# Mutating a minibinder against a Chloroflexota glycosyltransferase

The target is a family 4 glycosyltransferase from a Chloroflexota bacterium, possibly a single domain of the protein.

Target sequence: MASFAANDERSDFWLFVGRLSAYKRADIAVRAFNDIGMRLLVVGEGRERGALERMASENVVFTGRADDATLRSLLASARGLVFPAEDDFGIVCAEALASGAPVVALAAGGIFDIVRDGDEGVLVDVPEPRAFAEGVLRAERARFEPKALRDSARRFDVSRFRERVRAIVDDAREKGRAR

Starting binder, 66 residues: MMTIEEIARAFYATLEEYAEKSGNLAAARGMREIFESAERPGNRPLMAAILILLQQELARVKREQQ

This is the structural model for those sequences.
């Protein structure tokens, strides 16, 4: 009987999650995974779905949108999340870390608040398929530990909670004074 | 709550219909491979998630055939 690799607790797929619009750059993820041949599950809907499906090799599977519970289950089991777009707020990246999935993301925008290269995943310098393919392979070699990623993600909950509470309190005080 | 056996039975029945209705054998094979790699004790939430996604895709295909 063949023994299993050290990643048996991770399932045999990577994730892209988001709207299938041009600016989310699922095309980069699809082309990167065409090249390296690993399984990619593309979770989302959008105008570009037809074109993305036509460019995808058989290892890339499209599923449509996922509700929160389904997404949490996917993130808890995926080998990692690929996030090729520049985005002001990478909440799905933070959710991936909180679920124990490493992140391979474009080194731009708000991602620097979430992912430190080598700690929670891999930061890719350019939005190009070859660069992301190499980033995924680098993440695979690093063998990130899910518990360590979840531990790292606790910092987001505390910071955001405090900011949200302060904003709610400040807004209530302003409305009371404006009367 | 569905057992692992019930989830698997539903998945393969849904997969058969999806392959027939969509004609997309590559996507069907991909979904099958993902499910089979997830099919083990303790992995019920993932198996359920994959089933839900496949059911959603079958529903989409049926709507497109109207």
């Amino acid at each position: 009987m063949a023994s299993f690799a050290a990643n048996d607790e991770r399932s045999d797929f990577w994730l892209f999650v988001g709207r299938l619009s041009a600016y989310k750059r699922a095309d980069i993820a699809v082309r990167a995974f065409n090249d390296i041949g690993m399984r990619l599950l593309v979770v989302g809907e959008g105008r570009e779905r037809g074109a993305l499906e036509r460019m995808a090799s058989e290892n890339v599977v499209f599923t449509g949108r996922a509700d929160d519970a389904t997404l949490r289950s996917l993130l808890a089991s995926a080998r990692g999340l690929v996030f090729p777009a520049e985005d002001d707020f990478g909440i799905v990246c933070a959710e991936a870390l909180a679920s124990g999935a490493p992140v391979v993301a474009l080194a731009a925008g708000g991602i620097f608040d979430i992912v430190r290269d080598g700690d929670e995943g891999v930061l890719v310098d350019v939005p190009e398929p070859r660069a992301f393919a190499e980033g995924v392979l680098r993440a695979e070699r690093a063998r990130f530990e899910p518990k360590a990623l979840r531990d790292s993600a606790r910092r987001f909950d505390v910071s955001r909670f405090r900011e949200r509470v302060r904003a709610i309190v400040d807004d209530a005080r302003e409305k009371g004074r404006a009367r | 709550m569905m057992t692992i056996e019930e989830i698997a039975r539903a998945f393969y029945a849904t997969l058969e219909e999806y392959a027939e209705k969509s004609g997309n054998l590559a996507a069907a094979r991909g979904m099958r491979e993902i499910f089979e790699s997830a099919e083990r004790p303790g992995n019920r939430p993932l198996m359920a998630a994959i089933l839900i996604l496949l059911q959603q895709e079958l529903a989409r295909v049926k709507r497109e055939q109207q």

The target's site combines hydrophobic side chains (Phe13, Leu41, Val61 and Leu74) with polar ones (Thr63, Thr70 and Ser77) and charged ones (Arg39, Glu45, Arg49 and Glu58). The starting binder covered it with its second and third helices. All structures and binding outcomes here came from calculation, and none was measured.

Each design carried one or more binder mutations and was compared with the parent sequence, meaning the best design up to that point.

## E57K

The E57K mutation was predicted to be harmful. In the parent, Glu57 of helix 3 lay against the target's Thr63 and formed a salt bridge with its Arg49, although the target's acidic Glu45 was also near. With lysine, the model could not place the binder reliably. Reversing the charge might have suited Glu45, but it probably turned the attraction to Arg49 into repulsion.

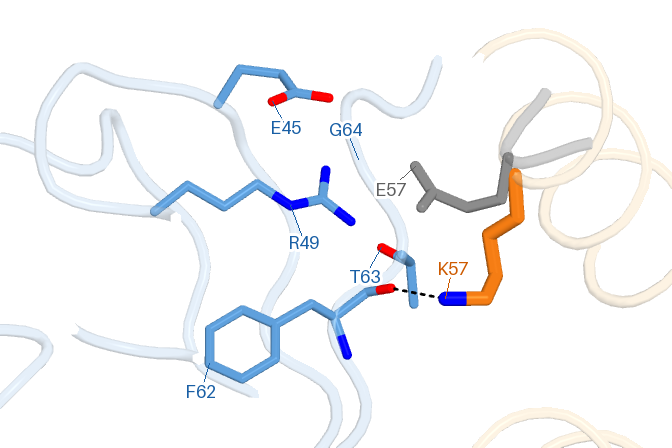
E57K near target Glu45, Arg49 and Thr63, with the old side chain in gray, the new one in orange and target residues in blue. Each close-up shows one of several predicted models, with close polar atoms joined by dashes; the description keeps to bonds found in a majority of the models.

## R40L

R40L gave a poorer predicted binder. Arg40, in helix 2, had only grazed the target's loop residues Glu9, Arg10 and Ser11, yet the leucine design had no dependable binding mode. A hydrophobic side chain may be ill suited to this polar edge, but such faint contacts explain little.

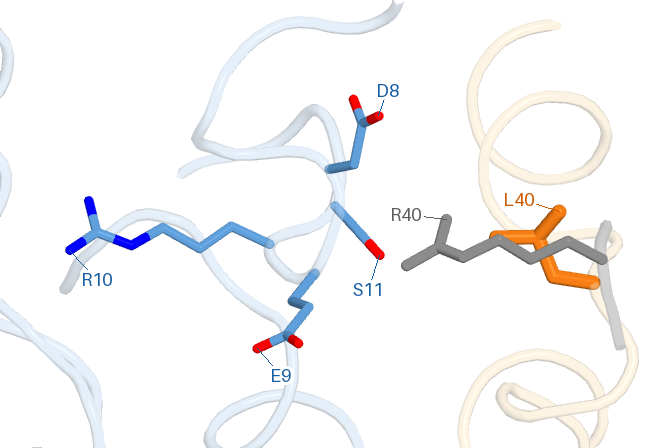
R40L overlaid on the parent's pose, beside target residues Asp8 to Ser11.

## I34Y

The calculation disfavored I34Y. Ile34 of helix 2 had nestled against the target's Phe13 and Val61, and with tyrosine the arrangement of the complex became uncertain. This hydrophobic patch may lack room for a large ring tipped with a polar hydroxyl.

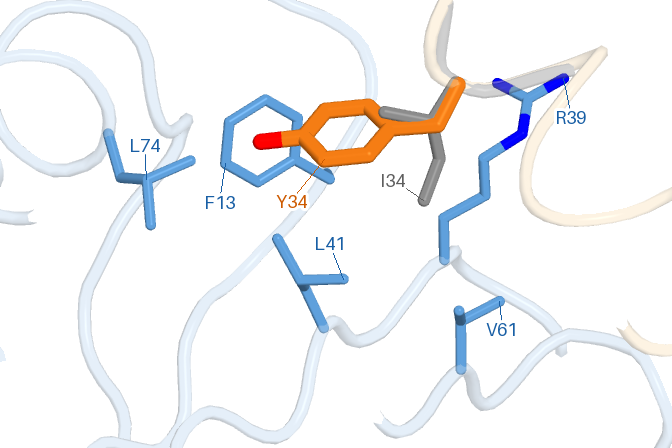
I34Y superimposed on the parent's pose, with target Phe13, Leu41 and Val61.

## R40L and P45A

Combining R40L with P45A made binding less likely, by the model. Arg40 had skimmed the target's Glu9 to Ser11, and Pro45, early in helix 3, had just reached its Ser73. No reliable complex emerged. Since R40L had also been disfavored alone, the result revealed little about alanine at position 45.

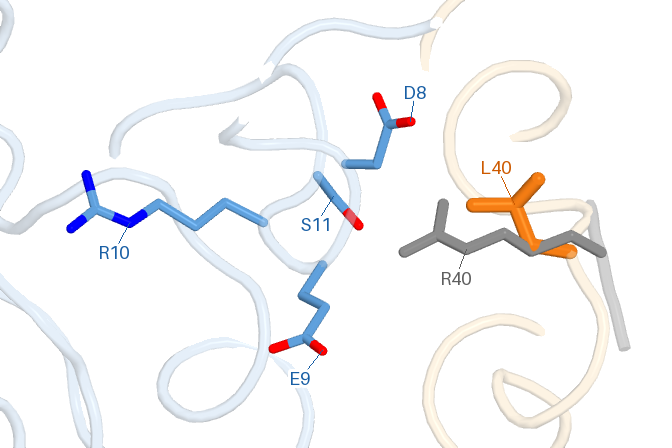
R40L from the double mutant, overlaid on the parent's pose near target Asp8 to Ser11.

## R40I and N43R

With R40I and N43R, the modelled interface deteriorated. Both original residues were peripheral: Arg40 brushed the target's Glu9 to Ser11, and Asn43, in the loop between the binding helices, brushed its Ser11 and Ser77. Moving the positive charge to that loop left the binder's placement in doubt, and the two mutations' effects could not be separated.

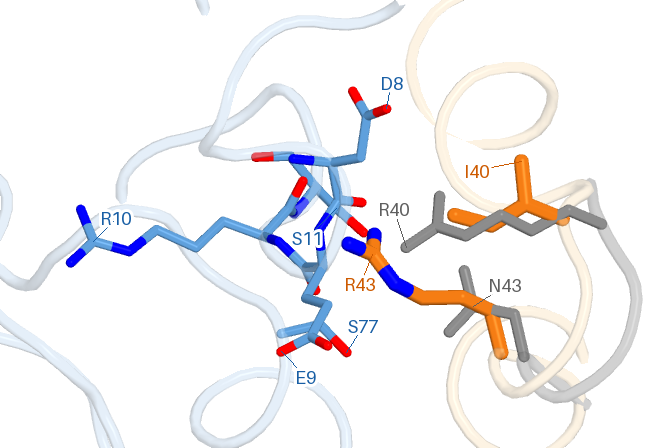
R40I and N43R set onto the parent's pose, near target Glu9, Arg10, Ser11 and Ser77.

## A26T

A26T was predicted to be harmful. The methyl group of Ala26, near the start of helix 2, had rested on the target's Glu58, whereas the threonine design found no convincing position on the target. Threonine is larger and branches close to the backbone, so it may have crowded the contact or unsettled the helix.

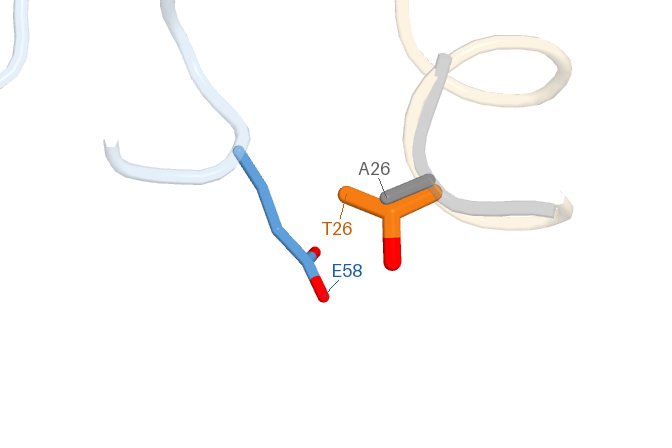
A26T overlaid on the parent's pose, next to target Glu58.

## A49L and I52L

The pair A49L and I52L produced a poorer predicted binder. In helix 3, Ala49 had sat against the target's Thr70, which Ile52 touched only lightly. The model was unsure how the mutant would dock. Added bulk at position 49 may have held the helices apart, although neither mutation was tested alone.

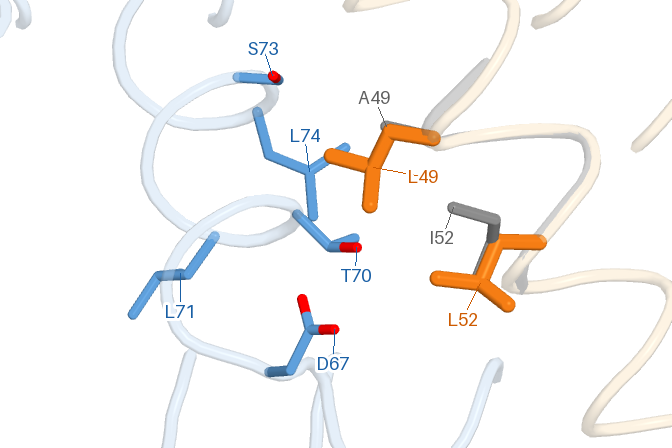
A49L and I52L superimposed on the parent's pose, facing target Asp67, Thr70 and Leu74.

## G30I

G30I was strongly favored by the calculation. Gly30, in helix 2, had scarcely reached the target's Val61, but isoleucine pressed against both Val61 and Arg39. Elsewhere, the binder's Ala27 gained contact with Val61, and its Glu33 lay more closely along Arg39. The target's Leu74 exchanged its contact with binder Leu46 for one with Ala49.

The new side chain probably filled a gap, covering hydrophobic surface on the valine and the arginine's hydrocarbon stem. Replacing flexible glycine may also have steadied the helix. This design became the parent sequence.

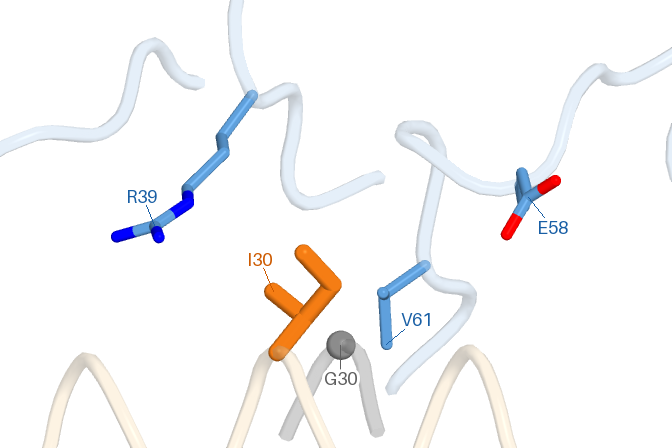
G30I with target Arg39, Glu58 and Val61.

## E33V

E33V was predicted to be very harmful. Glu33 of helix 2 had both lain along the target's Arg39 and formed a salt bridge with it. Valine, short and uncharged, cannot make that bridge, which plausibly explains why the model lost confidence in the complex.

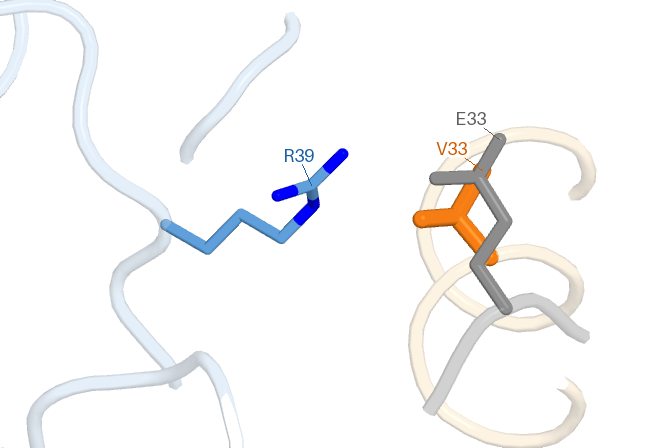
E33V opposite target Arg39.

## I30V and L53V

Together, I30V and L53V made binding much less likely, by the model. Ile30 had covered the target's Arg39 and Val61, while Leu53 of helix 3 had fitted among its Thr63, Thr70 and Leu74. The mutant had no well-defined binding mode. Each valine removed a carbon, perhaps loosening the fit of both helices, but either could have caused most of the loss.

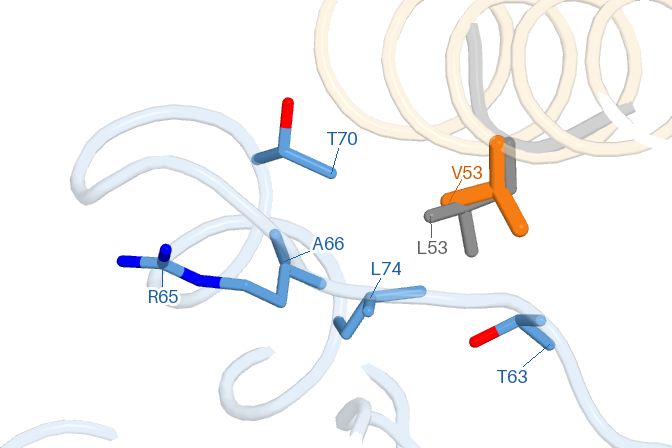
L53V from the double mutant, overlaid on the parent's pose among target Thr63, Thr70 and Leu74.

## A27K and E33D

The modelled interface deteriorated sharply with A27K and E33D. Ala27 had fitted against the target's Val61, whereas lysine only grazed Val61 and Phe62. Asp33 kept both the packing and the salt bridge that Glu33 had made with the target's Arg39.

Other contacts shifted. Binder Ile34 reached Arg39 and binder Arg60 paired with the target's Glu45, but binder Ala49 lost Leu74, and binder Glu57 approached the like-charged target Glu53. Either the long lysine or the shorter acid may have displaced the binder. Keeping the salt bridge was not enough.

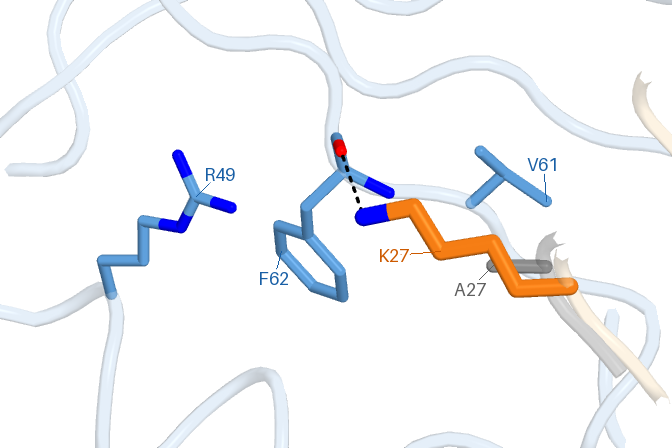
A27K near target Arg49, Val61 and Phe62.

## L25P

L25P was predicted to be helpful. Neither leucine nor proline made a consistent contact with the target, so the contacts offered no explanation. Position 25 lies at the start of helix 2, where proline is often well tolerated and might help fix the backbone's shape. L25P joined G30I in the parent sequence.

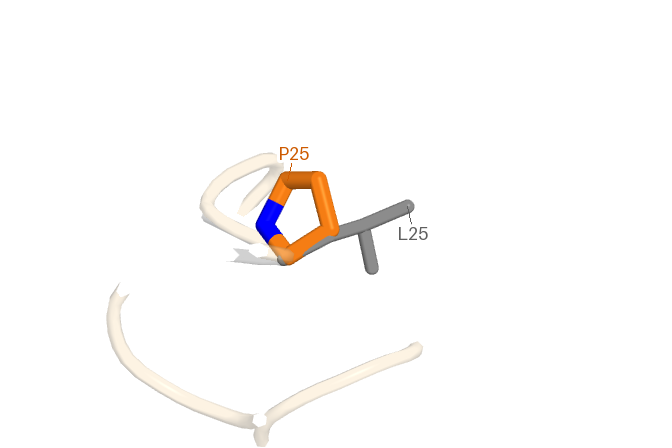
L25P, with no target residue near enough to be shown.

## A26N

The calculation disfavored A26N. Asparagine rested on the target's Glu58, as alanine had, so no lost contact accounted for the result. Like threonine, asparagine is larger, more polar and less inclined to form a helix than alanine, and any of these properties could have mattered.

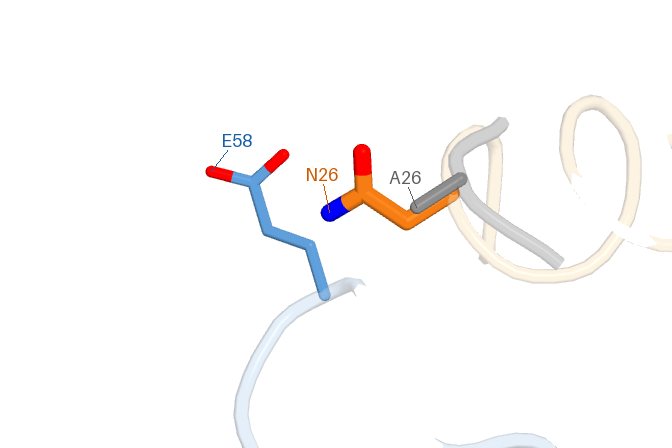
A26N beside target Glu58.

## R40Q

R40Q gave a much poorer predicted binder. Arg40 had no persistent target contact in this parent, yet with glutamine the docking became unreliable. Because glutamine is polar, hydrophobicity could not be the common explanation for the results at position 40. Every replacement removed a positive charge, which may have mattered to the binder's own structure or to longer-range attraction.

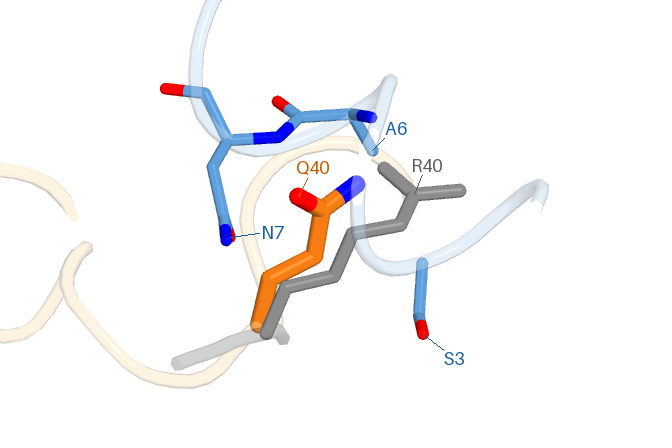
R40Q set onto the parent's pose, near target Ser3, Ala6 and Asn7.

## A26L and E57K

A26L with E57K was predicted to be very harmful, and no trustworthy complex was obtained. Leucine added bulk where Ala26 had met the target's Glu58, and lysine removed the acid that had paired with the target's Arg49. E57K had already been disfavored alone, though in an earlier parent, so the share due to Leu26 remained unknown.

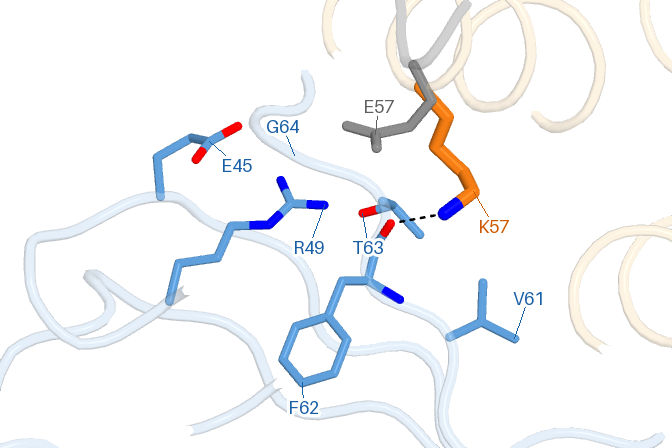
E57K from the double mutant, among target Glu45, Arg49 and Thr63.

## P41K and I52Y

With P41K and I52Y, the modelled interface improved. Pro41, at the end of helix 2, had made no lasting target contact, whereas lysine formed a hydrogen bond to the backbone of the target's Arg10. Ile52 had only brushed the target's Thr70, but tyrosine lay against both Thr70 and Asp67. The binder's Asn43 also gained a hydrogen bond to the target's Ser77.

Lysine's reach and tyrosine's broad ring with its polar tip plausibly suited these polar margins of the site. Neither mutation could be credited alone, and both entered the parent sequence.

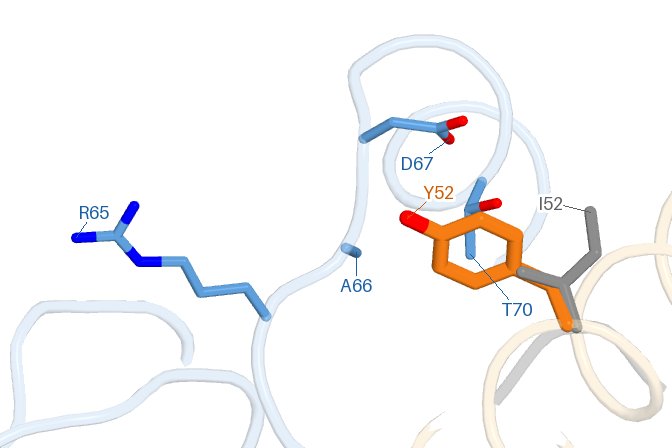
I52Y from the double mutant, with target Arg65, Ala66, Asp67 and Thr70.

## A49Q and Q56E

The calculation strongly disfavored A49Q with Q56E. Ala49 had been tucked against the target's Thr70 and Leu74. Further along helix 3, Gln56 had rested on the target's Gly64 and hydrogen-bonded to the backbone of Thr63 and Arg65. The mutant could not be positioned with confidence. Glutamine may have been too large for position 49, as suspected for leucine, while glutamate at 56 lacks the amide that donates hydrogen bonds to backbone carbonyls. Either could have been responsible.

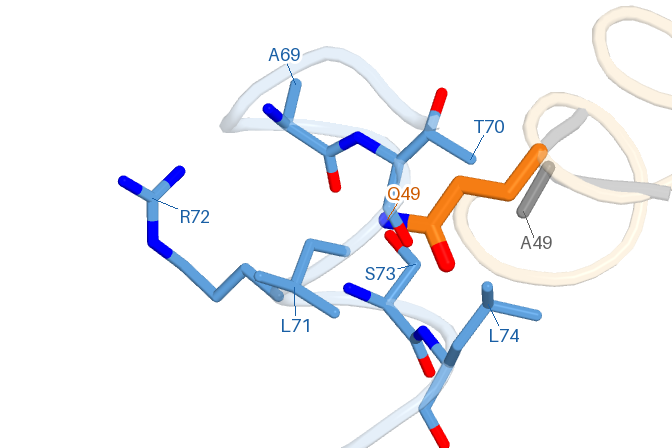
A49Q from the double mutant, overlaid on the parent's pose near target Thr70, Ser73 and Leu74.

## The resulting binder

The best design carried L25P, G30I, P41K and I52Y. It was a far better predicted binder than the starting sequence, and the model was confident in its interface.

Final sequence: MMTIEEIARAFYATLEEYAEKSGNPAAARIMREIFESAERKGNRPLMAAILYLLQQELARVKREQQ

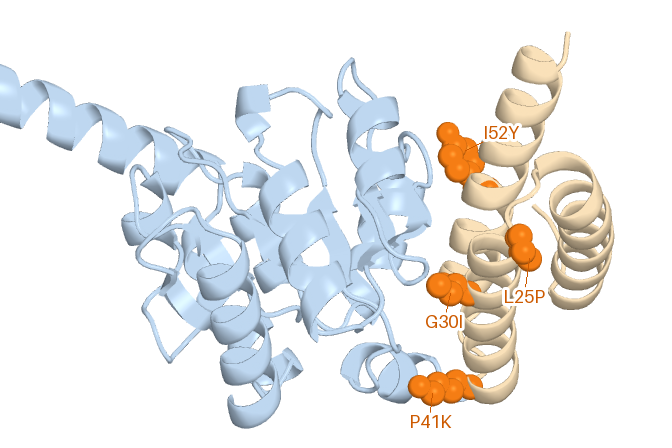
The final complex, with the target in pale blue, the binder in pale orange and the mutated side chains as orange spheres.

## What the predictions favor at this site

The predictions favor a hydrophobic center with closely matched side chains. In the final model, binder Ala27, Ile30 and Met31 surrounded the target's Val61, with Ile30 also touching Asn59. Binder Ile34 met Phe13 and Leu41, Leu46 met Phe13, and Leu53 lay among Thr63, Thr70 and Leu74. Isoleucine in place of glycine at 30 gave the largest predicted gain.

Around that center, the calculation favors acids at binder positions 33 and 57, facing the target's Arg39 and Arg49, and it retained Gln56 for hydrogen bonds to the target backbone. At the margins, it favors Lys41 and Tyr52 as a pair. It also prefers Pro25 and Arg40, for reasons that the contacts do not reveal.

The predictions argue against enlarging Ala26, placing tyrosine at 34, removing the charge at 33 or 40, and reversing it at 57. On weaker evidence from double mutants, they also favor keeping alanine at 27 and 49, avoiding valine at 30 and 53, and avoiding glutamate at 56.